# Editing a minibinder against epoxyqueuosine reductase

The surface covered by this binder is a largely helical patch of epoxyqueuosine reductase from Methanobacteriales. A cysteine-rich segment lies beside a long helix near the C-terminus, with arginines and lysines surrounding several hydrophobic side chains. All structures and binding effects described here were predicted by computer, not measured in a laboratory.

Target sequence: MEKLENYAHSIGITSIGYTKIPPELINEGKSILFSNAIVLTMEMDNDLIITDPGAEAQALNDAHYEKLGNMTYQIADYLRENGFAAESAHPYGGVVKFSPLAQEAGLGWVGQSGLLITPVSGPRQKVSAVFTSIENLPIKTDDEHSWITEYCNRCGKCIKACPENALIETETCCGGKETEFVEERCIGCSEGCTYCIEDCPFDEKEYIDIKNRFDRLNGKLRDRMKTKA

Starting binder, 77 residues: NNYSEEDVEELLNYMEDFFEDVFGGEDVDEYLSMFRFSELVKIFKEAAIVNGIAKSMSDSDIEKFADAFLKDVLRRR

Predicted starting complex, target first:
Amino acid sequence: MEKLENYAHSIGITSIGYTKIPPELINEGKSILFSNAIVLTMEMDNDLIITDPGAEAQALNDAHYEKLGNMTYQIADYLRENGFAAESAHPYGGVVKFSPLAQEAGLGWVGQSGLLITPVSGPRQKVSAVFTSIENLPIKTDDEHSWITEYCNRCGKCIKACPENALIETETCCGGKETEFVEERCIGCSEGCTYCIEDCPFDEKEYIDIKNRFDRLNGKLRDRMKTKA
Amino acid sequence: NNYSEEDVEELLNYMEDFFEDVFGGEDVDEYLSMFRFSELVKIFKEAAIVNGIAKSMSDSDIEKFADAFLKDVLRRR
Repeated sequence: MEKLENYAHSIGITSIGYTKIPPELINEGKSILFSNAIVLTMEMDNDLIITDPGAEAQALNDAHYEKLGNMTYQIADYLRENGFAAESAHPYGGVVKFSPLAQEAGLGWVGQSGLLITPVSGPRQKVSAVFTSIENLPIKTDDEHSWITEYCNRCGKCIKACPENALIETETCCGGKETEFVEERCIGCSEGCTYCIEDCPFDEKEYIDIKNRFDRLNGKLRDRMKTKA
Repeated sequence: NNYSEEDVEELLNYMEDFFEDVFGGEDVDEYLSMFRFSELVKIFKEAAIVNGIAKSMSDSDIEKFADAFLKDVLRRR
């Protein structure tokens, strides 16, 4: 694993994670021959983030997908050269739900926008995978990033950032919140849209600073909810 | 209204104490860049309710005063 991770970083991969592939994450009509995945991220360039949707943003987005796709092929080739079966999952390929797969691999957590949020890159990454015959992958089993769900319910910046109102929040009868993604309203990442990335606090602030402020607030609430006997 | 000026004063004093404890003199704008305003209002409301502050006030009235308190804090800047 250390040699694989060193190689991956040397060719431009930002983060690597490992997971068994949950069958529910395989898209309809697709099949995967292997039970394990190596999940890969590549951080997005600032040029793509700041460019409004249109021909230029679309070209930048396509270049990012092509770059990660090539790196994904290189990782699969590396595994094959080392005696393992491998099948690359190109980021355009549509074989699996990549952001939830990356969450299963311990790389981060899917935020309110539906995008993966990672400590290293916030929401600012593309995701791919290599499916493999390797059985002894170093799979993480904890949910250290799961706090992001509760945090996002208190944040809502991505909802306000969407110019087409593709993320609709409704209050439940018990005071909770639910967010619906209305796909037909979304401009789309394939069109180079990145507004929900750009306004996400994880894009501009350090992951640990957000976590520390969130934990401090919860800690103060917990302390004040402890009534005297 | 089935609450008194004393209930209101108790609530406002509690929220001032809670604000100082939680934010510690930090810029409230930093927290608003991470949390929506309505969530901060709910936090102050819930803290007061759990601790039995101004028990004669309804949850709705406590929320109204929490909203007003946070707006006043923002205006002080």

Each trial edited the parent sequence, meaning the best design up to that point, and was compared with it. Edits always refer to the binder, and target residues are identified as such.

## Trial 1: F35M, R36G, E39P

In the loop after helix 2, binder F35 lay against target Y151, R154, F214 and L217, while binder R36 formed a salt bridge with target E169. Binder E39, in helix 3, paired with target K177. Predicted affinity fell sharply, and no reliable binding pose emerged. Lost packing, lost charge pairs or a proline-disturbed helix could each have contributed.

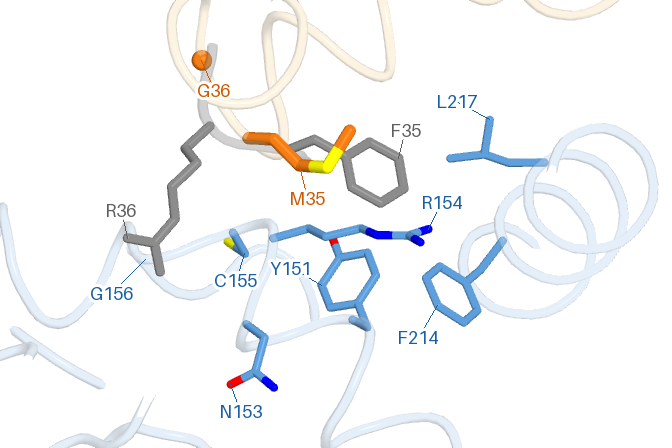
F35M and R36G near target Y151, R154 and F214, with old side chains gray, new ones orange and target residues blue. In every panel, a dashed line is a polar contact in that particular model; the text goes by what most predictions agree on, which may be fewer bonds.

## Trial 2: F18L, F23W, E26R

On helix 1, binder F18 touched target L221 and R224, while binder F23 had no lasting partner. The binder's loop residue E26 paired with target R216. The variant underperformed in silico and could not be placed confidently. An arginine facing target R216 may have been repelled.

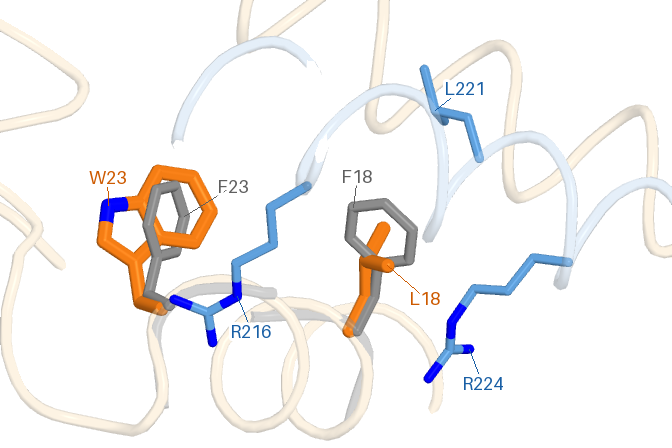
F18L and F23W overlaid on the parent pose, near target R216, L221 and R224.

## Trial 3: D17L, F35V

These edits removed a salt bridge from helix 1 to target R224 and the ring lying against target Y151 and F214. A large fall in predicted affinity followed, leaving the pose uncertain. Leucine cannot pair with a charge, and valine was probably too short to replace the ring.

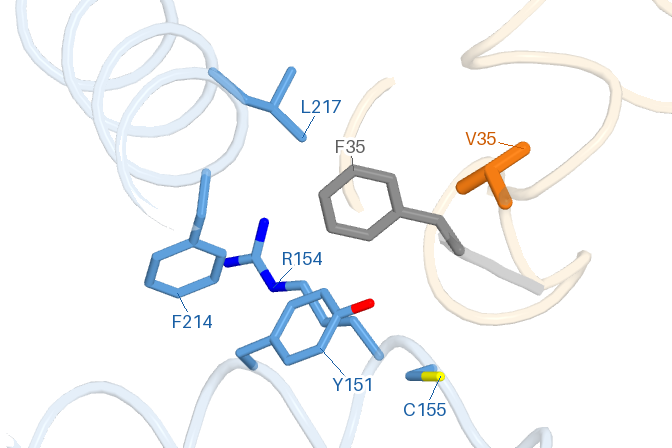
F35V overlaid on the parent pose, near target Y151, F214 and L217.

## Trial 4: V22Y, Y31D, E39L

Binder V22 in helix 1 rested on target K220, binder Y31 in helix 2 on target R213, and binder E39 reached target R154 and K177. Predicted affinity fell. No dependable pose was found, so crowding at position 22 and lost contacts at the other sites remained guesses.

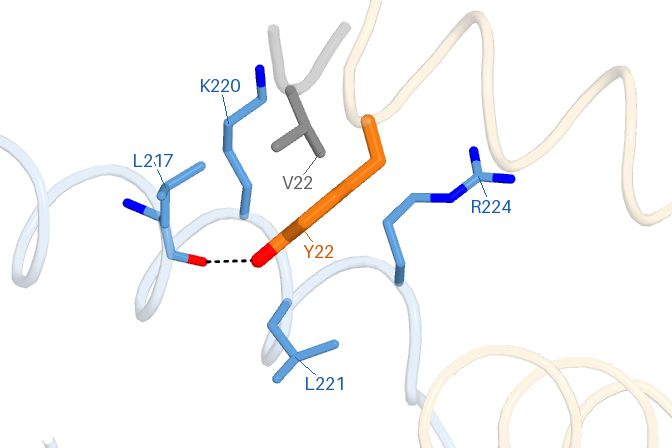
V22Y beside target L217, K220 and L221.

## Trial 5: F35H, E39L, I43Q

Binder F35 and I43, the latter in helix 3, together covered target F214, L217 and L221, while binder E39 paired with target K177. The variant underperformed badly in silico, with no trustworthy pose. Histidine and glutamine were plausibly too polar for that hydrophobic patch.

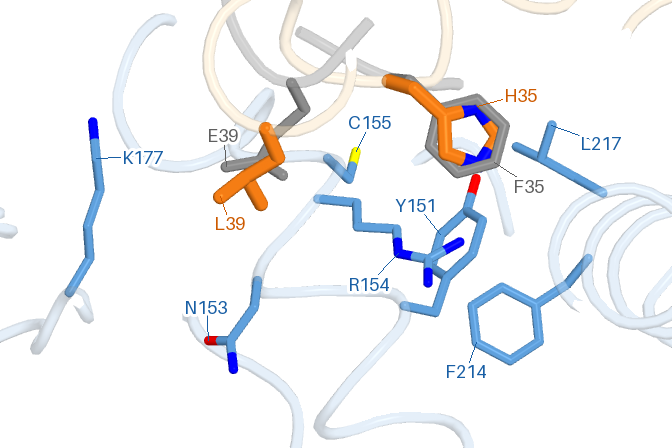
F35H and E39L near target Y151, R154 and K177.

## Trial 6: Y14D, V22E

On helix 1, binder Y14 grazed target R224, and binder V22 leaned on target K220. Predicted affinity fell, and the binding arrangement was unresolved. Although acids can complement basic residues, these may have cost more in packing than they returned in attraction.

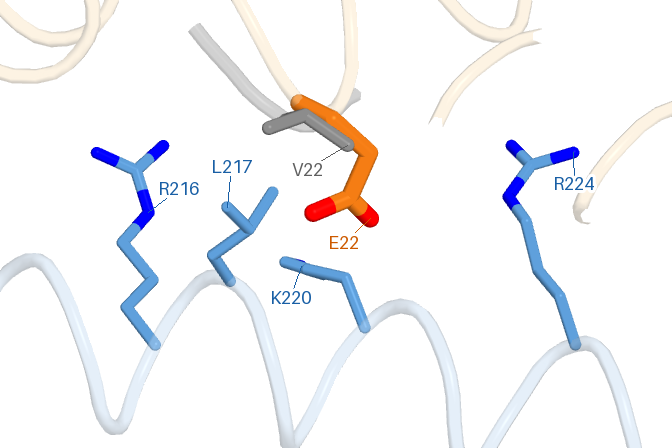
V22E overlaid on the parent pose, near target R216, L217 and K220.

## Trial 7: S33D, F35Y, K64E

Binder S33 in helix 2 hydrogen-bonded to target K205, and binder F35 sat against target Y151, R154, F214 and L217. Binder K64, in helix 4, had no steady contact. Predicted affinity rose sharply, and this variant became the parent sequence.

Binder D33 formed a salt bridge with target K205, and binder Y35 kept the ring's contacts except target F214. Binder E39 and K42 gained salt bridges to target R154 and E171, respectively. Better charge matching was a likely reason, although no edit was tested alone.

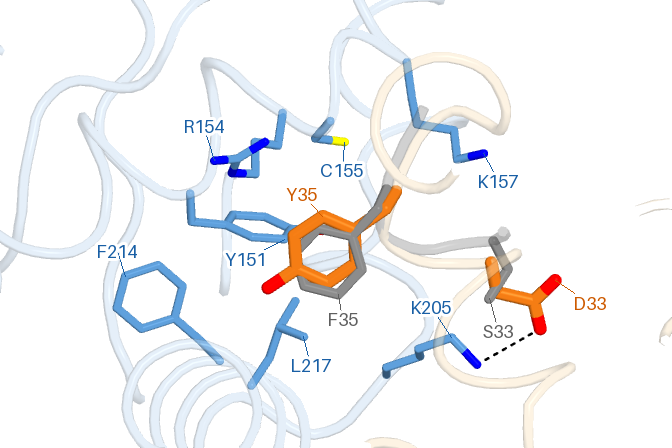
F35Y and S33D near target Y151, R154 and K205.

## Trial 8: F23E, E46K

Binder F23 only brushed target R216, as binder E46 in helix 3 did target M225. The variant greatly underperformed in silico. Binder K46 settled against target M225, but binder D21 and E30 lost salt bridges to target K220 and K205, respectively. Removing the phenylalanine may have disturbed the binder's fold, and lysine brought positive charge toward a basic surface.

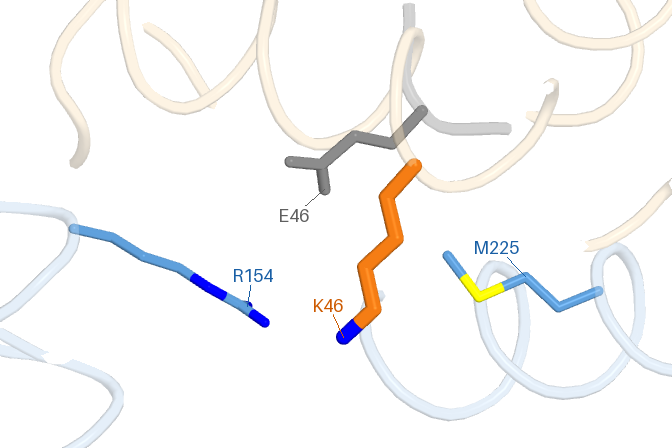
E46K beside target R154 and M225.

## Trial 9: R36N, E46Y

Binder R36 hydrogen-bonded to the backbone of target N153 and paired with target E169, while binder E46 skimmed target M225. Predicted affinity fell steeply. Binder N36 retained only a backbone hydrogen bond to target R154, and the tyrosine added little. Asparagine probably lacked the necessary reach and charge.

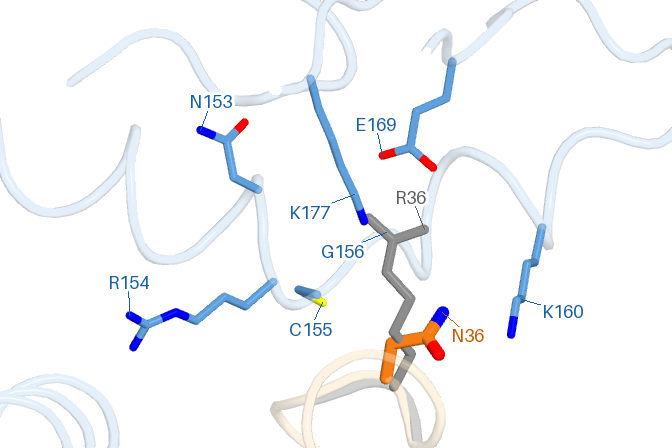
R36N near target N153, R154 and E169.

## Trial 10: D21G, F23R, D33Y

Binder D21 in helix 1 bridged target K220 and R224, binder F23 grazed target R216, and binder D33 paired with target K205. This combination underperformed in silico. The glycine and arginine made no lasting contacts, while the tyrosine reached target P201, E204 and K205. Its packing apparently could not repay the lost salt bridges.

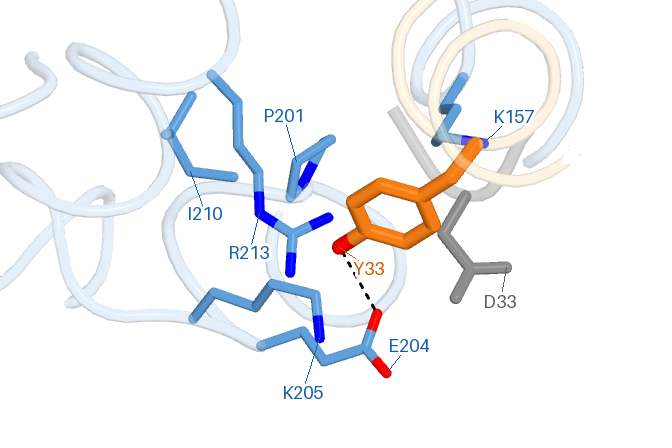
D33Y near target P201, E204 and K205.

## Trial 11: M15L, K71R

Neither binder M15 in helix 1 nor K71 in helix 4 touched the target consistently. Predicted affinity rose, and both edits joined the parent sequence.

The new side chains also stayed off the interface, so direct contacts did not explain the gain. However, binder V22 and I43 now met target L217, and binder F18 reached target K220, suggesting that the helices had settled differently.

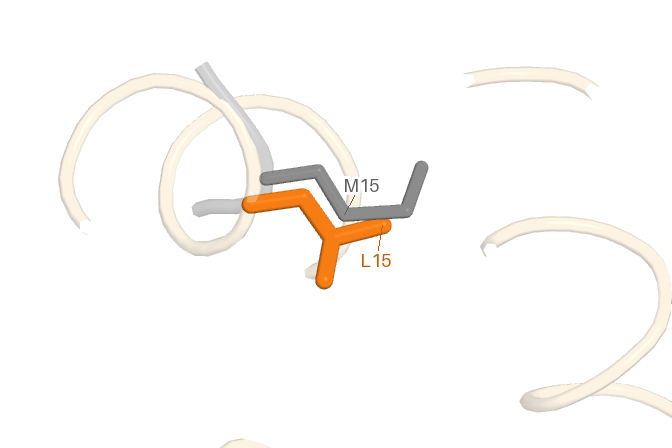
M15L, with no target residue close enough to draw.

## Trial 12: Y35F, R36L, V50I

Binder Y35 lay against target Y151, R154 and L217, binder R36 engaged target N153 and E169, and binder V50 in helix 3 touched target M225. Predicted affinity fell far below that of the parent sequence. The phenylalanine and isoleucine preserved their predecessors' packing, but leucine shifted to target G156, K157 and K160. Losing arginine's polar contacts seemed the likeliest cause, though it was not isolated.

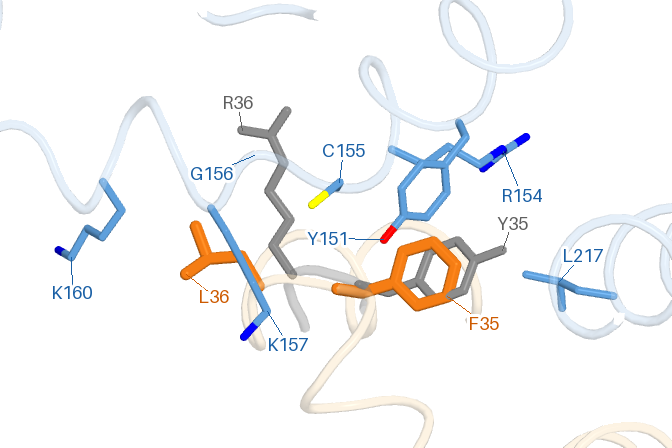
R36L and Y35F near target Y151, R154 and K157.

## Trial 13: D17H, E26H, E30D

All these acids formed salt bridges: binder D17 with target R224, binder E26 with target R216, and binder E30 in helix 2 with target K205 and R213. In silico, the variant underperformed by a wide margin. Neither histidine kept its bridge, and the shorter aspartate held only target R213. Weaker charge pairing probably accounted for the loss.

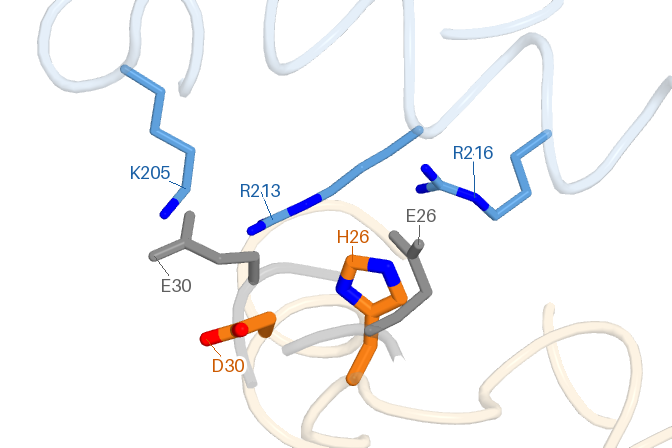
E30D and E26H near target K205, R213 and R216.

## Trial 14: E26D, Y31L, I43V

Binder E26 paired with target R216, binder Y31 rested on target R213, and binder I43 met target R154 and L217. Predicted affinity fell. The aspartate switched to target R213, the leucine lost contact, and the valine merely grazed target L221 and M225. The smaller side chains seemed to fill the interface less well.

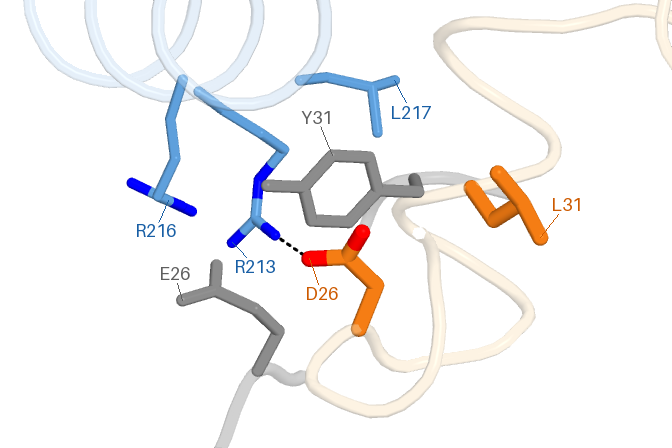
E26D and Y31L near target R213, R216 and L217.

## Trial 15: D21Q, F23L, N51E

Binder D21 paired with target K220 and R224, binder F23 brushed target R216, and binder N51 in helix 3 hydrogen-bonded to the backbone of target R224. The result was a steep fall in predicted affinity. Glutamine offered only a hydrogen bond to target R224, while glutamate lay against target R224 and K228 without the backbone bond. Either loss could have mattered, as could removing the ring at position 23.

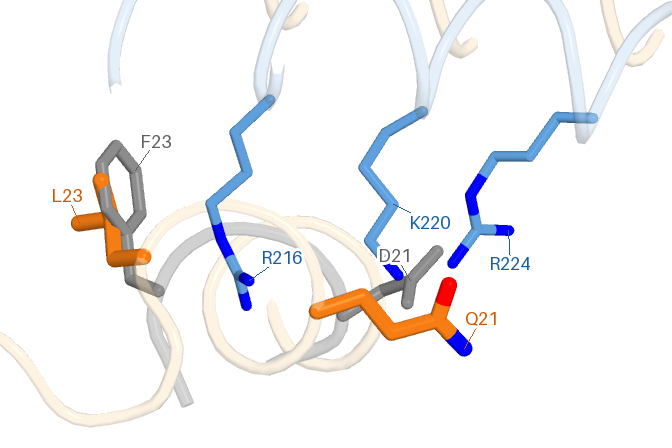
D21Q and F23L near target R216, K220 and R224.

## Trial 16: Y31F, Y35W

Binder Y31 leaned on target R213, and binder Y35 on target Y151, R154 and L217. The edited design underperformed in silico. Phenylalanine left target R213, while tryptophan gained a hydrogen bond to the backbone of target Y151 but lost target L217. Binder D17 also lost its salt bridge, so the larger ring may have displaced the binder.

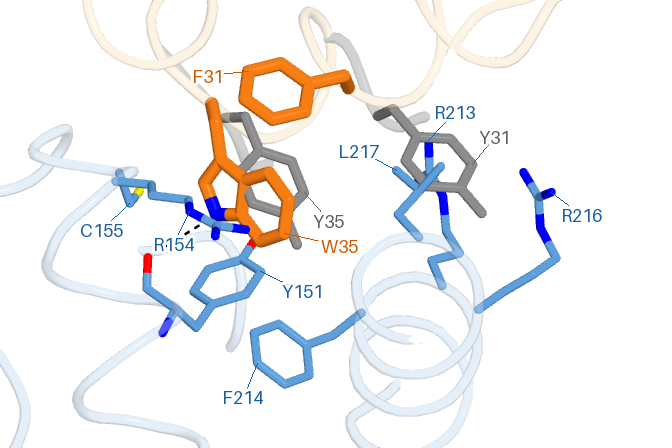
Y35W and Y31F near target Y151, R213 and F214.

## Trial 17: F18H, V22A, K42R

Binder F18 and V22 together covered target L217, K220, L221 and R224, while binder K42 in helix 3 sat near target K177. Predicted affinity fell heavily. Histidine kept only target L221, alanine made glancing contacts, and arginine approached the like-charged target R154. Binder D21 also lost target K220, consistent with a loosened helix 1.

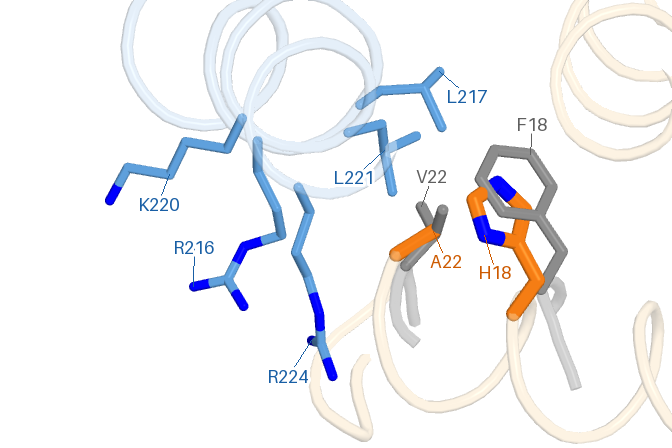
V22A and F18H near target L217, K220 and L221.

## The final design

The best design came from trial 11 and carried M15L, S33D, F35Y, K64E and K71R. It far outperformed the start in silico, with a confidently modelled interface.

Final sequence: NNYSEEDVEELLNYLEDFFEDVFGGEDVDEYLDMYRFSELVKIFKEAAIVNGIAKSMSDSDIEEFADAFLRDVLRRR

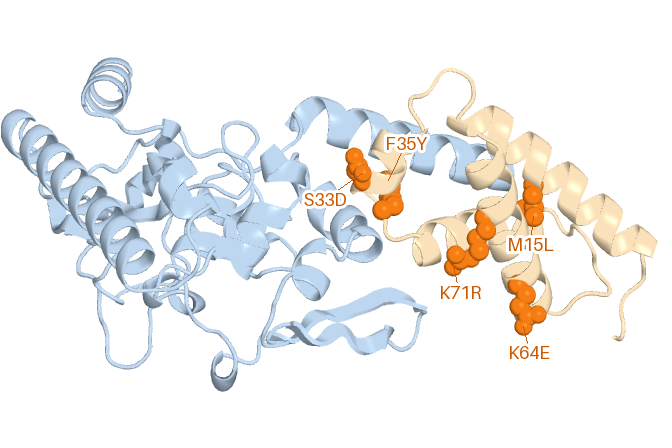
The final complex, with the target pale blue, the binder pale orange and side chains that differ from the start as orange spheres.

## What this target wants from a binder

The predictions favor acids facing the target's basic residues: binder D17 and D21 toward target R224 and K220, binder E26 toward target R216, binder E30 and D33 toward target K205, and binder E39 and E46 toward target R154. Binder position 36 instead favors arginine, which reaches target E169 and the backbone of target N153.

For packing, they favor tyrosine at binder position 35 against target Y151, along with binder F18, V22, Y31 and I43 on the target's long helix. Binder L15 and F23 may help indirectly through the fold.

Because edits came in groups, these preferences are inferences. The predictions argue against neutralizing or shortening the interface acids, replacing binder R36, making the packing residues smaller or more polar, and enlarging position 35 to tryptophan.